Side-chain edits in a minibinder against the chi subunit of DNA polymerase III

The target was the chi subunit of DNA polymerase III.

Target sequence: MSAAPCEVWFYHLERSSLEQVLPELLEKTLGRGWKALVRGGDPRRLEALDQHLWTYREDSFLPHGLANEPMAERQPVLLSAEDGNPNAGDALFLIDGAEPGDLSGVSRCILLFDGRDEQALSLARGRWSVFKKAGHPVSYWRQGAERGWEKQA

Starting minibinder: MSESIKKLKEFIKKPEMKKLVEELFKISEKGLEELSEEDLKKVEELIKKIAEKMLKFAKENGNKFINVIKANVEPKSKKEMENFILFLPKLYYN

Predicted complex (target, then binder):
């Protein structure tokens, strides 16, 4: 009996920034009982996100860490510039065009990209085709006029 | 960086706090799921002691993490204990 294919969700960022969207998605992921791995190729962006996740909500704390910090494997949200899935994340968040890699054990792969950046948009379109051809269920989300997310495909 | 975070980092590195935190990390090194009932109870007691000291400090200094700290003076589950344990490395190692 084969497992269901990993879902692949594309988040077209335009009116909201990564810093505005990612914390809410991570909260929903943890609320589902899942762990999250955030993969990005830019260590400076990951350091900035690490600090942002401390402070984005005044009266709460989203548990998280960087892959090069102690207890990385235990973190429910892990920020990594490297391949692999050290915290056994159920959800893989790809930022800044990071490669998806091996999706074994991943239930949902979420690609967030700057839809105003032509190179990012082109990369997302190519990956859409690749994932769809490979048999993954794909969803494409874009923010509507009232800041809600609308499924486009 | 938030001034609240800086003050908590300084507080948790004081000798008495450092000793408690390092003992907690050592006992919980492999996570909470494989701990004996005796060790799990010791982890709970360490969390309570650390949280109570942090809460007193936070109240005296108007720290914005008061609610997070307060929730862990009486942890209600392994998940709540683990969340608190994972909060400490961000303060202690950074």
């Amino acid at each position: 009996m084969s497992a269901a294919p990993c879902e692949v969700w594309f988040y077209h960022l335009e009116r909201s920034s990564l810093e505005q969207v990612l914390p809410e998605l991570l909260e929903k992921t943890l609320g589902r009982g899942w762990k999250a791995l955030v993969r990005g190729g830019d260590p400076r962006r990951l350091e900035a996100l690490d600090q942002h996740l401390w402070t984005y909500r005044e009266d709460s704390f989203l548990p998280h860490g960087l892959a090069n910090e102690p207890m990385a494997e235990r973190q429910p949200v892990l920020l990594s510039a490297e391949d692999g899935n050290p915290n056994a994340g159920d959800a893989l968040f790809l930022i800044d065009g990071a490669e998806p890699g091996d999706l074994s054990g991943v239930s949902r792969c979420i690609l967030l990209f700057d839809g105003r950046d032509e190179q990012a948009l082109s990369l997302a379109r190519g990956r859409w085709s690749v994932f769809k051809k490979a048999g993954h269920p794909v969803s494409y989300w874009r923010q509507g006029a009232e800041r809600g997310w609308e499924k486009q495909a | 960086m938030s001034e609240s975070i800086k003050k908590l980092k300084e507080f948790i590195k004081k000798p008495e706090m450092k000793k408690l935190v390092e003992e907690l990390f050592k006992i919980s090194e492999k996570g909470l799921e494989e701990l004996s009932e005796e060790d799990l109870k010791k982890v709970e007691e360490l969390i309570k002691k650390i949280a109570e000291k942090m809460l007193k400090f936070a109240k005296e200094n108007g720290n914005k993490f008061i609610n997070v700290i307060k929730a862990n003076v009486e942890p209600k589950s392994k998940k709540e204990m683990e969340n608190f344990i994972l909060f400490l490395p961000k303060l202690y190692y950074n």

Every structure and every effect on binding described here was computed, and none was measured.

The first design combined E to Q at position 82 and F to I at position 87, both in the binder's helix 5. The predicted effect was strongly negative. In the starting design, E82 formed a salt bridge with the target's R74, and F87 lay against the target's W54 and F61. Glutamine lacks the charge, and isoleucine lacks the flat aromatic face, so either edit could have contributed. The variant could not be placed reliably on the target, and the starting design remained the incumbent, the best so far.

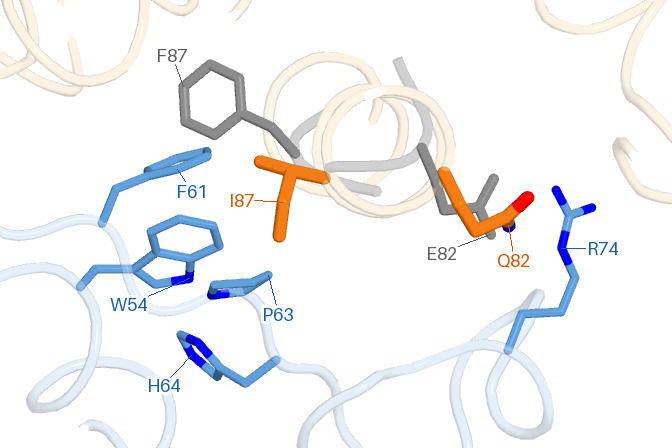
The edits at positions 82 and 87 near the target's W54, F61 and R74, with old side chains in gray, new ones in orange and target residues in blue. These views use one predicted model apiece and draw its polar contacts as dashes; only those that persist from model to model count as bonds in the text.

The next design paired K to T at position 14 with P to S at position 89. Together they were predicted to boost binding greatly, and this design became the incumbent. Position 14, in a loop, had no persistent contact with the target before or after. Position 89, in helix 5, rested against the target's M71 as either proline or serine, so the contacts did not explain the gain. Proline has no backbone NH to donate to a helical hydrogen bond, and its removal may have steadied the helix, but neither edit was tested alone.

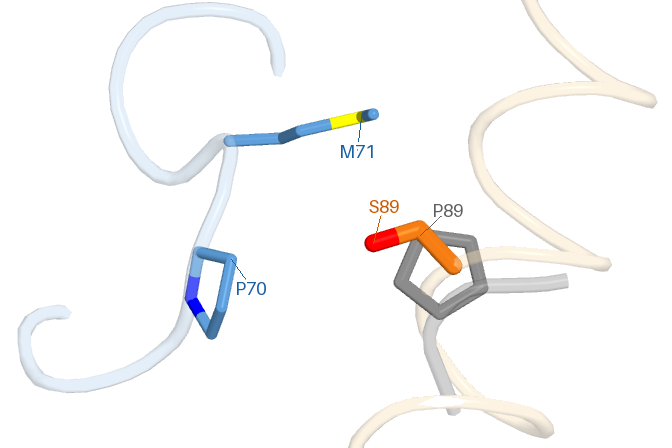
P to S at position 89, beside the target's P70 and M71.

An edit of K to L at position 76 was expected to reduce affinity and was dropped. Neither residue at this loop position made lasting contact with the target. Exchanging a charged side chain for a hydrophobic one may have affected the binder's own conformation, but the interface offered no explanation.

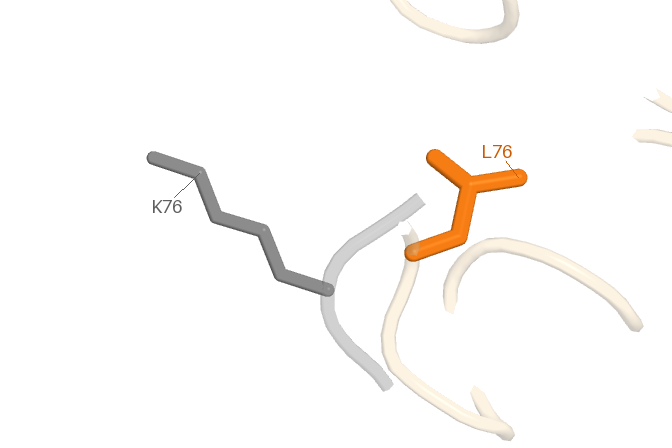
K to L at position 76, with no target residue near enough to be drawn.

With F to L at position 65, predicted binding was essentially unchanged, and the incumbent stayed. The binder's F65, in a loop, had leaned on the target's W54, whereas leucine only grazed the target's E58, D59 and S60. That particular ring contact therefore appeared dispensable.

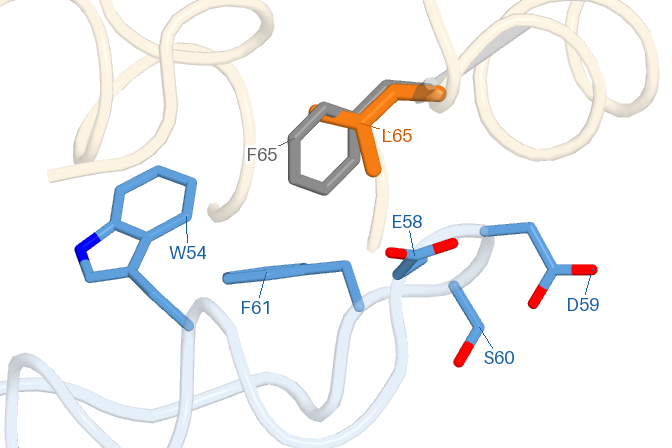
F to L at position 65, near the target's W54, E58, D59 and S60.

Another design joined F to M at position 65 with V to T at position 68. The pair was expected to hurt and was not kept. Methionine left the target's W54 and merely brushed the loop from E58 to F61. In helix 4, V68 had sat snugly against the target's S60 and F61, while threonine made only glancing contact there. The binder's K64 gained packing and a salt bridge with the target's E58, but its N94 lost a hydrogen bond to the target's E69. Since leucine had been tolerated at position 65, the polar threonine beside an aromatic ring was the likelier cause, although it was never isolated.

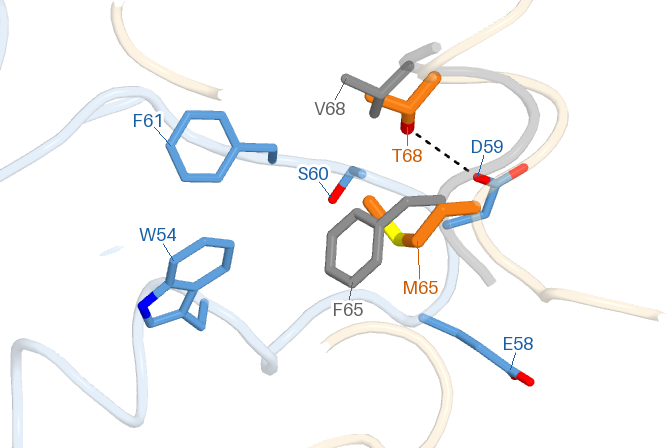
The edits at positions 65 and 68, with the target's W54 and its loop from E58 to F61.

Changing K to M at position 90 was predicted to diminish binding severely, and the edit was rejected. From helix 5, K90 had formed salt bridges with the target's D50 and E69 while lying along its W54 and H64. Methionine offers a similarly long hydrophobic chain without the charged tip, and with it no dependable binding arrangement emerged. The positive charge thus seemed central to this site.

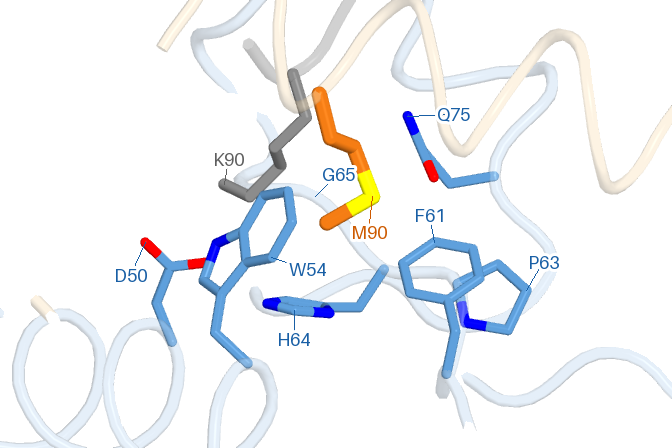
K to M at position 90, among the target's D50, W54 and H64.

The predicted effect of E to K at position 82 was sharply negative, leaving the incumbent in place. The edit put a positive charge where glutamate had paired with the target's R74, and the modelled complex became too uncertain to interpret. Loss of the salt bridge, perhaps compounded by repulsion, was the natural inference. It also fitted the earlier result with glutamine, though that design had carried another edit.

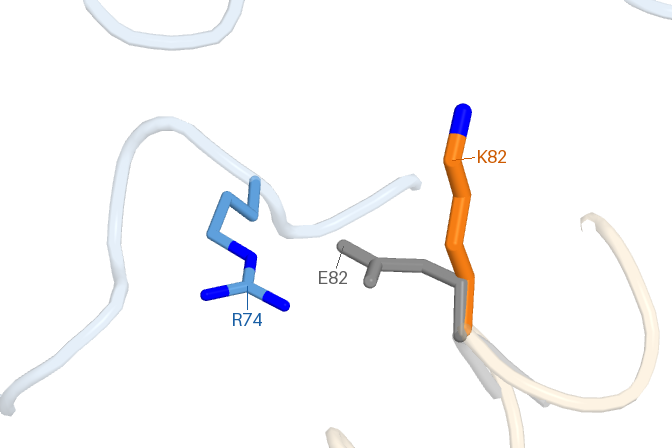
E to K at position 82 beside the target's R74, with the variant superimposed on the earlier design's pose.

An edit of K to R at position 64 was expected to enhance affinity, and it entered the incumbent. Lysine in this binder loop had only skimmed the target's E58 and D59. Arginine formed a salt bridge with E58, settled against the target's T55 and donated a hydrogen bond to the T55 backbone. Its broad guanidinium group can engage several acceptors at once, which probably let it use this edge of the site more fully with the same charge.

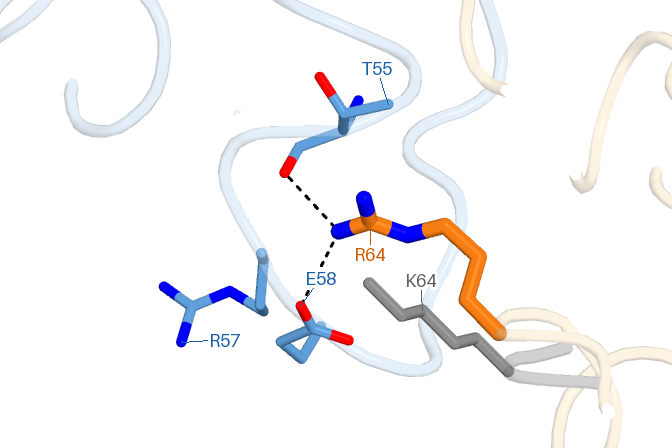
K to R at position 64, next to the target's T55, R57 and E58.

The following design, N to Y at position 83, was predicted to be helpful and became the incumbent. Asparagine in helix 5 had contacted the target's P63. Tyrosine kept that contact and reached the target's P76, while the binder's F65 gained contact with the target's F61. Aromatic faces stack well against proline rings, so better coverage of this nonpolar patch plausibly accounted for the gain.

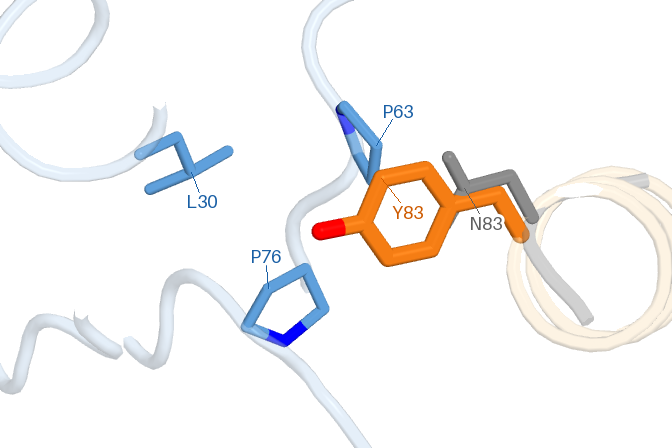
N to Y at position 83, near the target's L30, P63 and P76.

Two charge reversals, K to E at position 49 and K to E at position 70, had a roughly neutral predicted effect and were not carried forward. These binder positions, in helices 3 and 4, made no sustained contact with the target in either form, which may explain the tolerance.

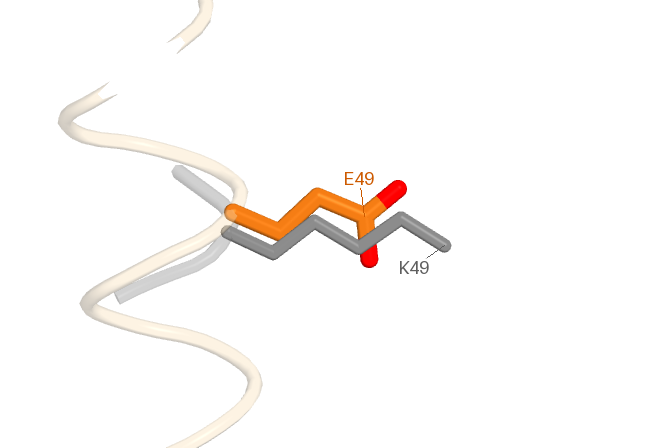
K to E at position 49, with no target residue close enough to show.

Replacing K with A at position 90 was expected to reduce affinity greatly, and lysine was retained. Alanine still touched the target's W54, but the salt bridges to D50 and E69 disappeared, along with the packing against H64 and G65. The binder's F65 also lost contact with the target's F61. Long and short uncharged residues had now fared similarly here, suggesting that hydrophobic contact could not stand in for the charge.

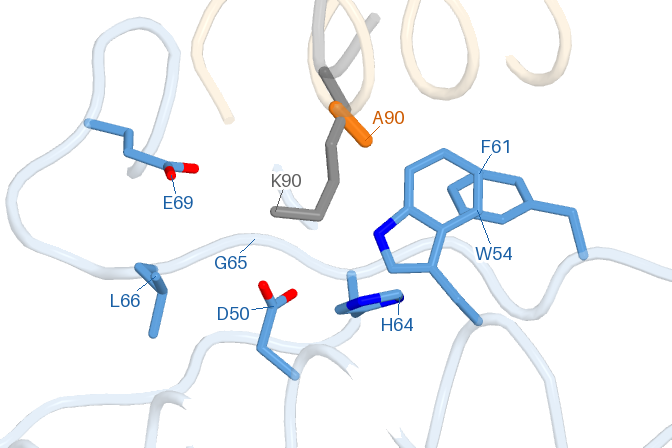
K to A at position 90, with the target's D50, W54, H64, G65 and E69.

The edit of F to Y at position 65 was predicted to be harmless but no improvement, so it was not adopted. Tyrosine preserved phenylalanine's contacts with the target's W54 and F61, added one with S60 and hydrogen-bonded to the W54 backbone. A hydroxyl must give up water to form such a bond, which may have offset the benefit.

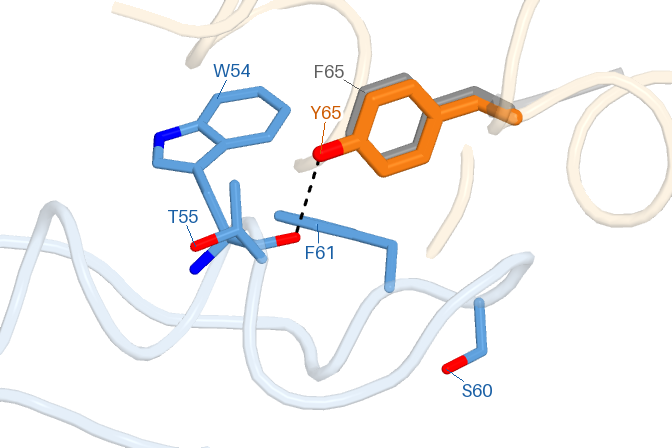
F to Y at position 65, beside the target's W54, T55, S60 and F61.

On its own, K to E at position 70 left predicted binding about where it was, and the incumbent stood. Neither side chain engaged the target consistently, in keeping with the earlier paired reversal.

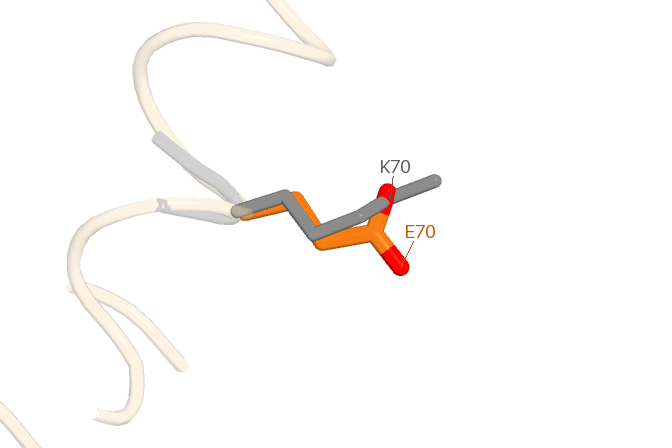
K to E at position 70, with no target residue within drawing range.

For K to L at position 78, the predicted effect was negligible, and the edit was set aside. Although this position belonged to helix 5, which supplied much of the interface, neither residue held a contact with the target.

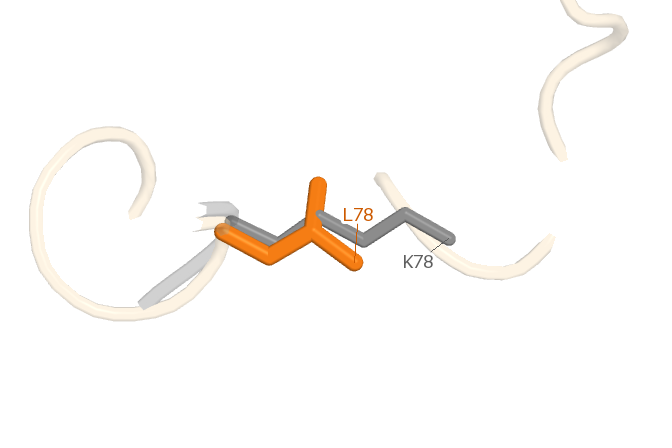
K to L at position 78, with no target residue nearby to draw.

An edit of F to M at position 87 was predicted to be harmful and was discarded. Phenylalanine had contacted both W54 and F61 of the target, whereas methionine reached only F61, and the binder's F65 lost its own contact with F61. A rigid ring probably filled this aromatic site better than a flexible chain, a reading compatible with the earlier design containing isoleucine.

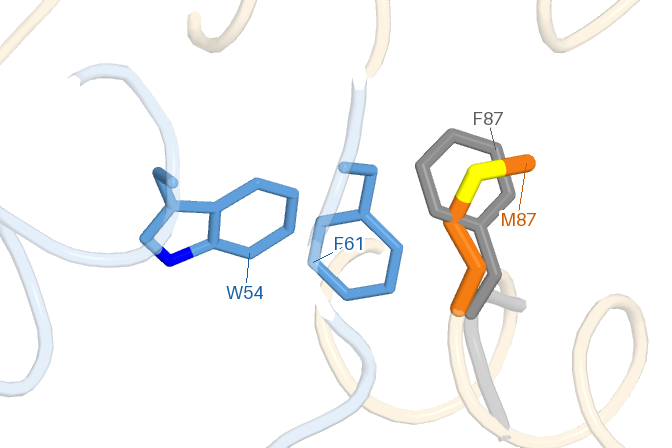
F to M at position 87, against the target's W54 and F61.

The best design overall carried K to T at position 14, P to S at position 89, K to R at position 64 and N to Y at position 83. It was expected to bind far better than the starting design, and its interface was modelled with confidence.

Final sequence: MSESIKKLKEFIKTPEMKKLVEELFKISEKGLEELSEEDLKKVEELIKKIAEKMLKFAKENGNRFINVIKANVEPKSKKEMEYFILFLSKLYYN

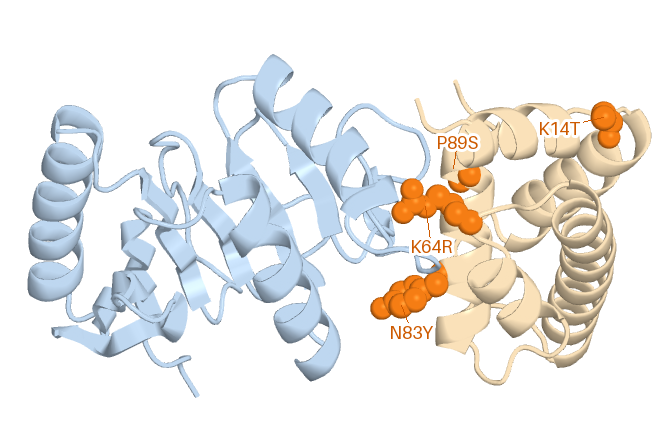
The final complex, with the target in pale blue, the binder in pale orange and side chains that differ from the start as orange spheres.

For this target, the predictions favored a binder anchored through helix 5, with lysine at position 90 for the target's D50 and E69, glutamate at 82 for R74, phenylalanine at 87 for W54 and F61, and tyrosine at 83 for P63 and P76. Outside that helix, they favored arginine at position 64 for the target's T55 and E58 and, less certainly, valine at 68 for S60 and F61. Position 65 accepted phenylalanine, leucine or tyrosine, while S89 and T14 were supported only as a pair. The changes to avoid were removing the charge at 90, reversing it at 82, giving up the ring at 87 and placing leucine at 76.